The target is a DUF1573 domain-containing protein from Bacteroidota, and the sequence here may be one domain of it.

Target sequence: MMKSILVTLALMLTVTAVSAQEVSQKKEMDEKMNGPSITFKTVLHEYGDIYKGGDGTFNFVFTNTGNEPLILSKPRSSCGCTVPSWPKEPILPGEDSKIKVTYNTSKIGAFNKTVTVYSNAKNKASIVLRIKGKVVAKPAEALPEKKTSTGAAPINK

The binder is a 67-residue minibinder with two helices.

Starting design: DEFEEQVRKFFRAMEYIIREQREIIERARRRGSASPAERRRYRRLARFMEMIMEQLEELIEEYLRQQ

Here is the predicted structure of the unmutated complex.
């Protein structure tokens, strides 16, 4: 009898404490995250081998983890071969969006390129996104490149 | 149309800002005063409105150049 009452009261107190703690945590997070905040799911993409003329597109997904609207500026790429596309509209708190990066795969060879993302985020003034990979000849198009390869086998070894 | 969708997203952000500012005013009215933190947030939201309007103007100008 008394033990059941104490357990019920303790349970009610714990539920109330959890609710108050959640409200306090949200309030503290809002104050600590005062302003826009940008958080990327990943900042590095490795394509591996891509055939010449292949699809060099990747989306870098991010979230506004702050409590105010996130606004991006025009990104800067390390070369003209790497073209970013970014959302020009504001990203509201808790929403996600993406930076679409397209690498020009018309030239054979390894690549390691960057896109610098600028925004009004308080957590980071800028973020560097990186793409890596190697453009290789298609099996049917490999023959014209005899100087560096003497076989019909894939060159990536 | 992609342009219309982008404009709708800008207006949704403006509506968000106005709603947040109205909530600050309502809380301050119930309490009888605005806290320093509430005043700072209200001013930040006003600056976001200005930035959003500038970005929207740029979007509209770019669209009109392509017509």
């Amino acid at each position: 009898m008394m033990k059941s009452i104490l357990v019920t009261l303790a349970l009610m107190l714990t539920v109330t404490a959890v609710s108050a703690q959640e409200v306090s945590q949200k309030k503290e997070m809002d104050e600590k995250m005062n302003g826009p905040s940008i958080t990327f799911k990943t900042v590095l993409h490795e394509y591996g081998d891509i055939y010449k003329g292949g699809d060099g597109t990747f989306n870098f997904v991010f979230t506004n983890t702050g409590n105010e609207p996130l606004i991006l500026s025009k990104p800067r790429s390390s070369c003209g071969c790497t073209v970013p596309s970014w959302p020009k509209e504001p990203i509201l708190p808790g929403e996600d969006s993406k930076i679409k990066v397209t690498y020009n795969t018309s030239k054979i060879g390894a690549f390691n390129k960057t896109v610098t993302v600028y925004s009004n985020a308080k957590n980071k003034a800028s973020i560097v996104l990186r793409i890596k990979g190697k453009v290789v000849a298609k099996p049917a198009e490999a023959l014209p490149e005899k100087k560096t390869s003497t076989g019909a086998a894939p060159i990536n070894k | 149309d992609e342009f219309e969708e982008q404009v709708r997203k800008f207006f949704r952000a403006m509506e968000y800002i106005i709603r947040e500012q109205r909530e600050i005013i309502e809380r301050a009215r119930r309490r009888g005063s605005a806290s320093p933190a509430e005043r700072r947030r209200y001013r930040r939201l006003a600056r976001f409105m200005e930035m959003i309007m500038e970005q929207l103007e740029e979007l509209i100008e770019e669209y009109l150049r392509q017509q």

The site is made of target loops: N34 to P36, N67 to L72, K88 to P93, and N120 and K122. It mixes prolines and aliphatic side chains with charged and polar ones. All structures and outcomes here come from computation, so a higher or lower rank means a predicted change in binding, with nothing measured.

## Variant 1: Q6N

With Q6N in helix 1, the binder ranks lower than the starting design. Q6 only grazes target E89, and the shorter asparagine leaves the binder without a reliable pose. Reach may matter here, though so faint a contact hardly explains the drop.

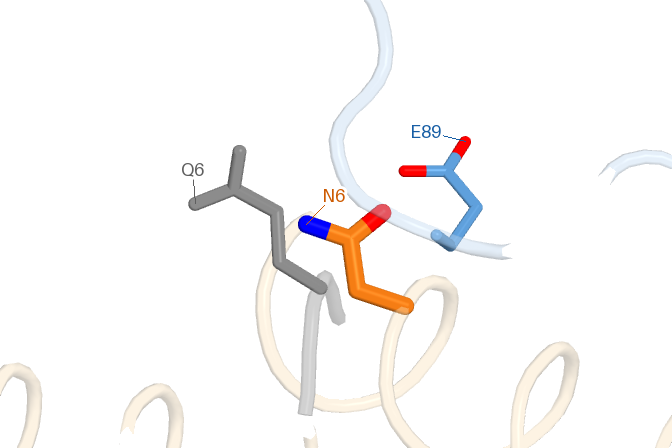
Q6N beside target E89, with the old side chain gray, the new one orange and target residues blue. These views use one predicted model apiece and draw its polar contacts as dashes; only those that persist from model to model count as bonds in the text.

## Variant 2: F10K

F10K, in helix 1, ranks far lower. The phenylalanine lies against target K88, E89 and P90, whereas the lysine variant cannot be placed with confidence. A flexible, charged chain is probably a poor substitute for a broad ring on this stretch, even with a glutamate nearby.

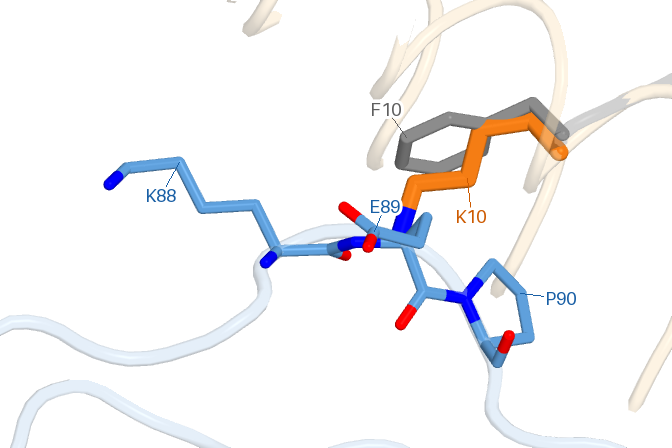
F10K laid onto the earlier pose, with target K88, E89 and P90.

## Variant 3: Y16F

The helix 1 replacement Y16F ranks higher and becomes the best design so far. Both rings rest on target P69, L92 and P93, although the binder shifts its pose. Since only a hydroxyl is removed, the likely explanation is that this nonpolar patch prefers a wholly nonpolar ring.

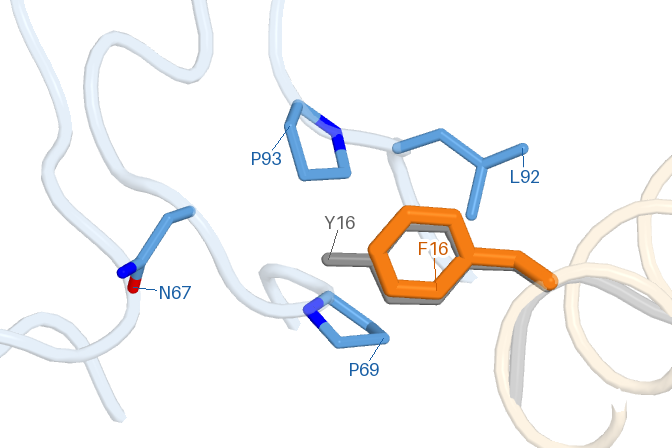
Y16F with target N67, P69, L92 and P93, the old binder laid onto the new pose.

## Variant 4: A37E

A37E in helix 2 ranks about level with the best design so far and is not kept. The pose moves, but neither alanine nor glutamate has a lasting contact with the target.

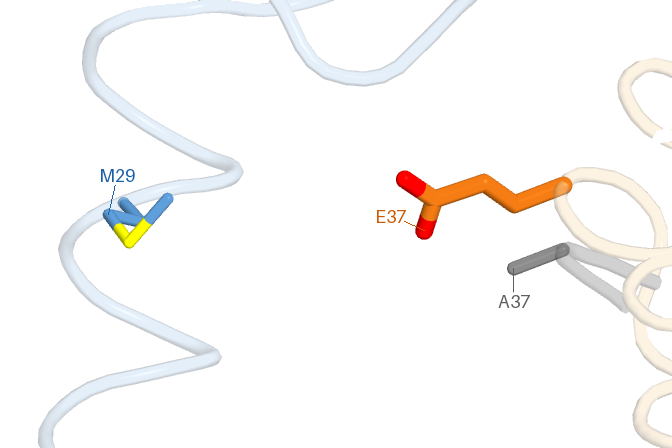
A37E, shown with target M29.

## Variant 5: Q6R, E26A, F48Y

Together, Q6R and E26A in helix 1 and F48Y in helix 2 rank far higher, and all three are carried forward. Where Q6 merely brushed target E89, R6 lies against it and forms a salt bridge, despite the like charge of target K88 nearby. Binder K9 gives up its own bridge to E89. Position 26 makes no steady contact either way.

F48 sat on target E68 and P69, while Y48 meets P36, E68, I71 and N120, a partly polar setting that plausibly suits tyrosine. In the shifted pose, binder I52 gains target I71 and binder Q55 hydrogen-bonds to the backbone of target L72. R6 and Y48 are the likely contributors, but neither is tested alone.

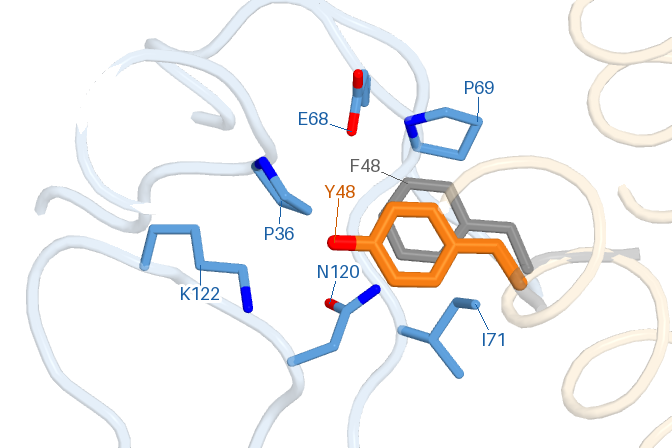
F48Y with target P36, E68, P69, I71, N120 and K122, the old binder laid onto the new pose.

## Variant 6: M14L

The rank hardly moves with M14L, so methionine stays. This helix 1 position holds no steady contact with the target with either hydrophobic side chain.

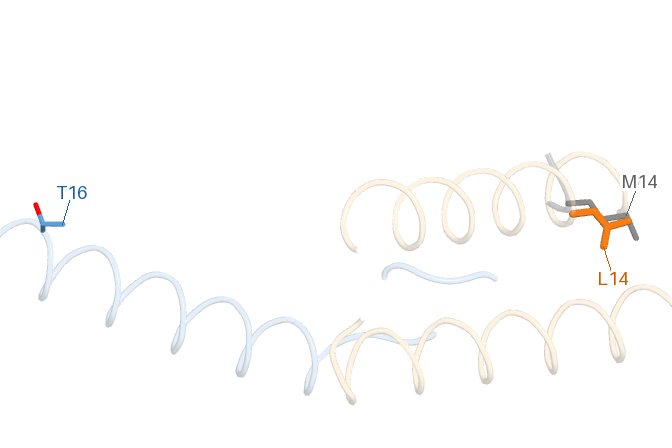
M14L, shown with target T16.

## Variant 7: K9E, R44T, M49G

Combining K9E in helix 1 with R44T and M49G in helix 2 ranks far lower. Binder position 9 still lies on target E89, but now brings a negative charge close to target E95. R44 rested on target N34 and E68 and formed a salt bridge with the latter; the short threonine only skims E68.

Position 49 stays clear of the target, though glycine can weaken a helix. Any of the three could contribute, and both charge changes look ill suited to the target's glutamates.

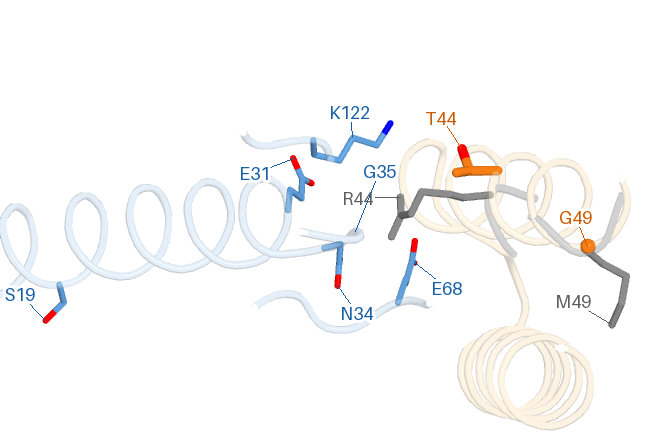
R44T and M49G, with target residues including N34, E68 and K122.

## Variant 8: R40E

R40E in helix 2 leaves the rank essentially unchanged and is set aside. Neither residue engages the target steadily, which may be why a charge reversal is tolerated. Binder F10 loses contact with target K88 at no evident cost.

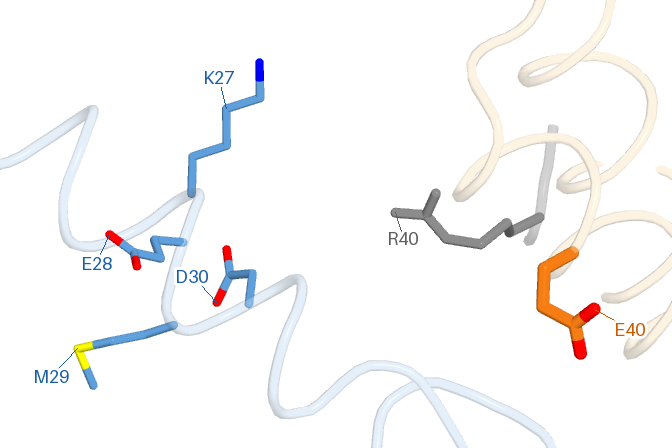
R40E, shown with target K27, E28, M29 and D30.

## Variant 9: F11I, R43Y, R44F

The variant carrying F11I in helix 1 and R43Y and R44F in helix 2 ranks far lower. No dependable pose emerges. Of the three original residues, only R44 had steady target contacts, with N34 and E68. Phenylalanine cannot reproduce its salt bridge to E68, making R44F the main suspect, although the other replacements may contribute.

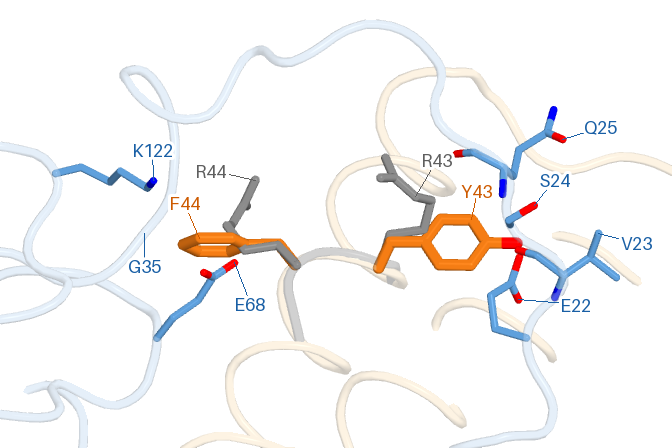
R44F and R43Y laid onto the earlier pose, with target residues including G35, E68 and K122.

## Variant 10: F11V

F11V ranks much the same as the best design so far and is not adopted. Neither side chain at this helix 1 position has a steady target partner, and neighboring F10 slips off target K88 with little effect. The ring at position 11 appears dispensable.

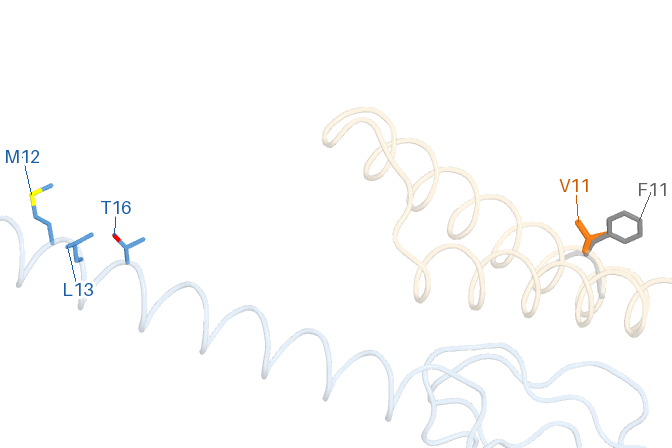
F11V, shown with target M12, L13 and T16.

## Variant 11: I25V, Y48F, L64Q

With I25V in helix 1 and Y48F and L64Q in helix 2, the design ranks far lower. Back as phenylalanine, position 48 keeps target P36 and E68 but loses I71 and N120. The pose shifts, and binder F10 leaves target K88.

Positions 25 and 64 make no steady target contact, though they could affect the binder's own packing. The result supports a role for the tyrosine at 48 without isolating it.

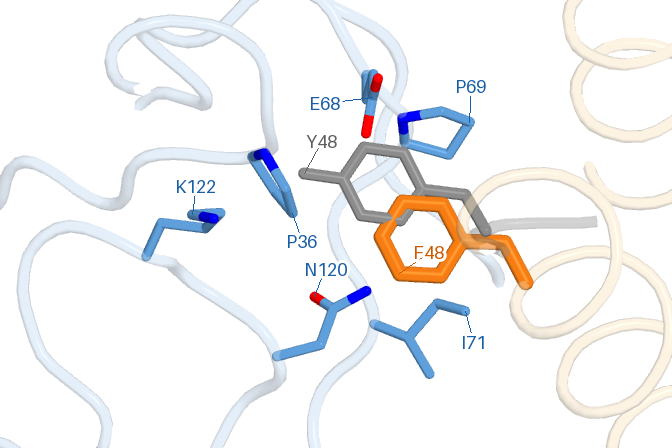
Y48F with target P36, E68, P69, I71, N120 and K122.

## Variant 12: R43Y

On its own, R43Y makes no real difference to the rank and is not kept. This helix 2 position has no lasting target contact before or after. Its tolerance strengthens the suspicion that R44F caused the drop in variant 9.

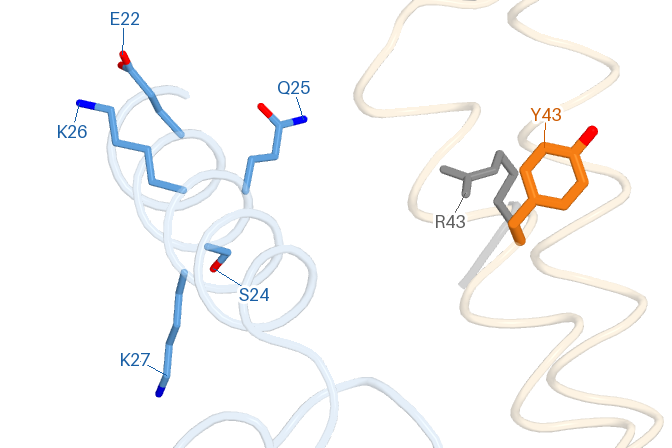
R43Y, shown with target E22, S24, Q25, K26 and K27.

## Variant 13: E62D

E62D in helix 2 ranks about even, and glutamate remains. E62 forms a salt bridge with target K88 that the shorter aspartate does not maintain. That pairing evidently adds little, as is common for exposed salt bridges at the edge of an interface.

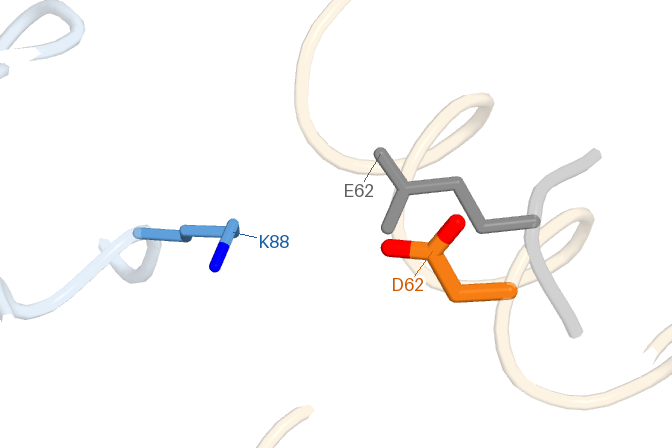
E62D beside target K88.

## Variant 14: R40A, I52L, L56Y

Three helix 2 replacements, R40A, I52L and L56Y, together rank lower. Leucine at 52 touches target I71 and P90, just as isoleucine did, and positions 40 and 56 have no steady target contacts. The pose shifts, with binder F16 gaining target E68 and losing L92. Trading a nonpolar partner for a charged one may hurt that ring, but which replacement moves it is unclear.

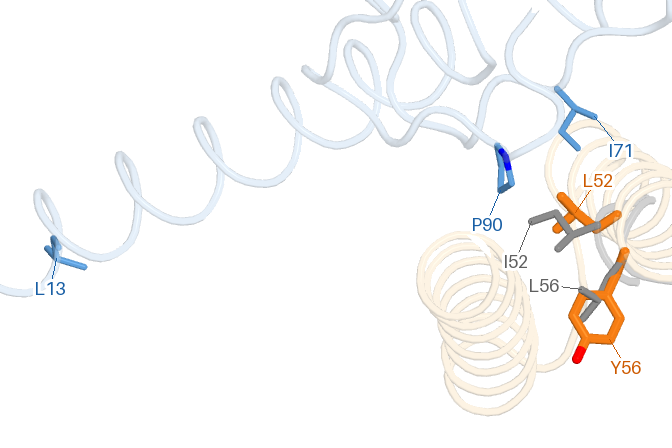
I52L and L56Y with target L13, I71 and P90.

## Variant 15: L59Y

L59Y in helix 2 ranks higher, giving a new best design so far. Leucine had no steady contact, while the longer tyrosine just reaches target K88. An aromatic ring can sit favorably against lysine, but this light touch explains the gain only in part.

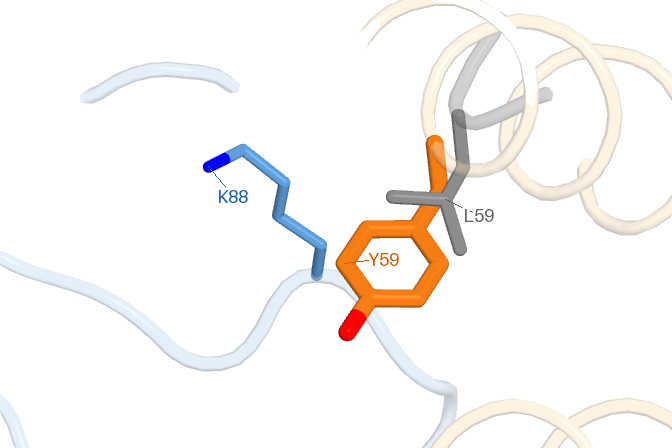
L59Y beside target K88.

## Variant 16: M14L, A37E, A46S

M14L in helix 1, joined by A37E and A46S in helix 2, leaves the rank about where it was, and none is kept. All three positions lack steady target contacts before and after. Binder R12 gains a salt bridge with target E95 without apparent benefit.

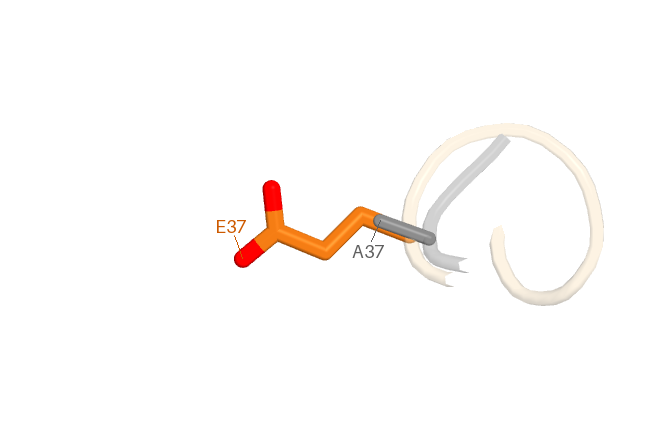
A37E, with no target residue close enough to be drawn.

## Variant 17: A34P

A34P, in the loop between the helices, ranks neither clearly higher nor lower and is not retained. Neither residue holds a contact with the target. As the pose shifts, binder R12 settles on target L92 and pairs with E95, again to no visible advantage.

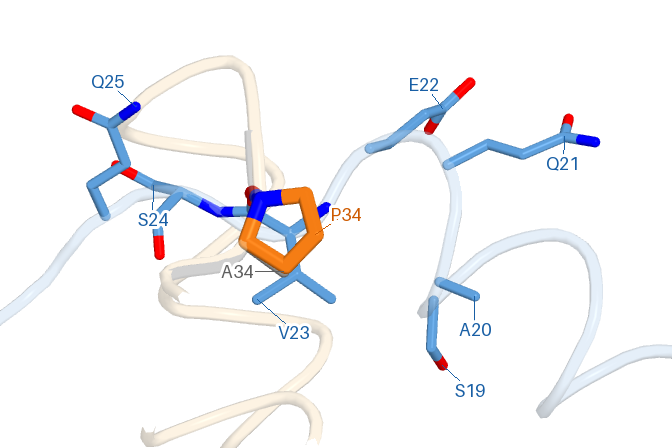
A34P with target S19 through Q25, the old binder laid onto the new pose.

## Variant 18: F10Y, I17A, E62K

F10Y and I17A in helix 1, with E62K in helix 2, rank far lower. Y10 keeps target E89 and P90 and hydrogen-bonds to the backbone of K88, in place of the old packing there. Alanine at 17 loses the isoleucine's contact with target P69, and lysine at 62 loses the glutamate's faint touch on target K88.

The pose shifts. Binder R41 gains packing on target E68, and binder Y48 gains P69 and a hydrogen bond to E68. However, binder I52 leaves target I71, and binder Q55 loses its bond to the target L72 backbone. The lost contacts may outweigh the new ones, though no single replacement can be blamed.

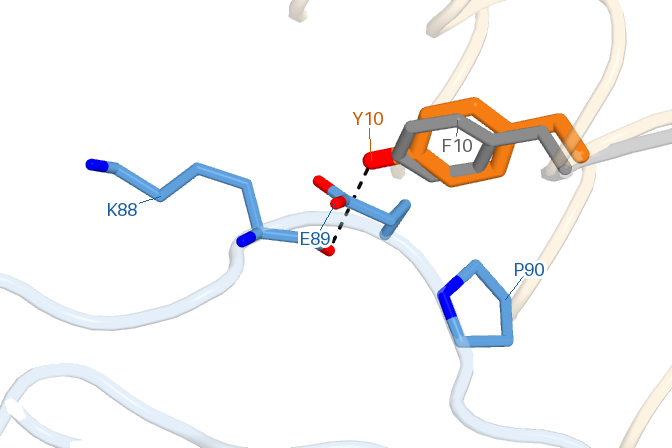
F10Y with target K88, E89 and P90.

## What the target wants

The best design overall is variant 15, which carries Q6R, Y16F, E26A, F48Y and L59Y. It ranks far higher than the start and has a confidently predicted interface.

Final design: DEFEERVRKFFRAMEFIIREQREIIARARRRGSASPAERRRYRRLARYMEMIMEQLEEYIEEYLRQQ

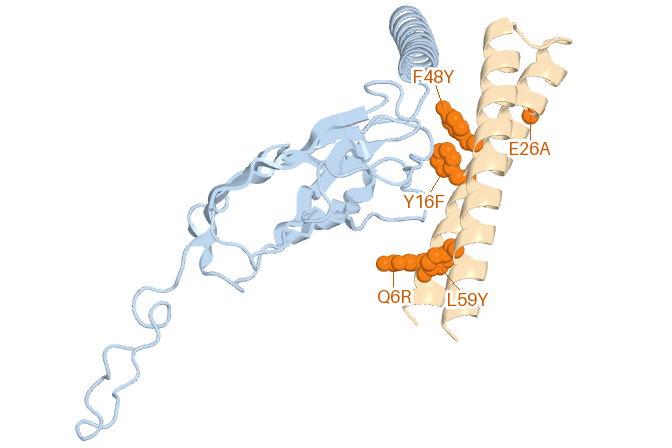
The final complex, with the target pale blue, the binder pale orange and side chains that differ from the start as orange spheres.

The predictions favor nonpolar side chains over the target's prolines. On binder helix 1, F10 covers target K88 to P90, A13 meets P90, F16 covers P69, L92 and P93, and I17 adds to P69. On helix 2, M51 and I52 meet target I71, and Q55 bonds to the L72 backbone. Tyrosine is favored at binder position 59, near target K88, and probably at 48, among target P36, E68, I71 and N120.

Around this core, the predictions favor long, positive side chains facing glutamates: binder R6 and K9 at target E89, and binder R41 and R44 at target E68. Much of that evidence comes from combined replacements, and R41 is never varied.

The clearest things to avoid are lysine at binder position 10, asparagine at 6 and tyrosine at 16. Removing R44, making position 9 acidic, shrinking I17 and reverting Y48 are also suspect, though each is seen only alongside other replacements. The single replacements tried at 11, 14, 34, 37, 40, 43 and 62 change little, and peripheral salt bridges to target K88 or E95 bring no clear predicted gain.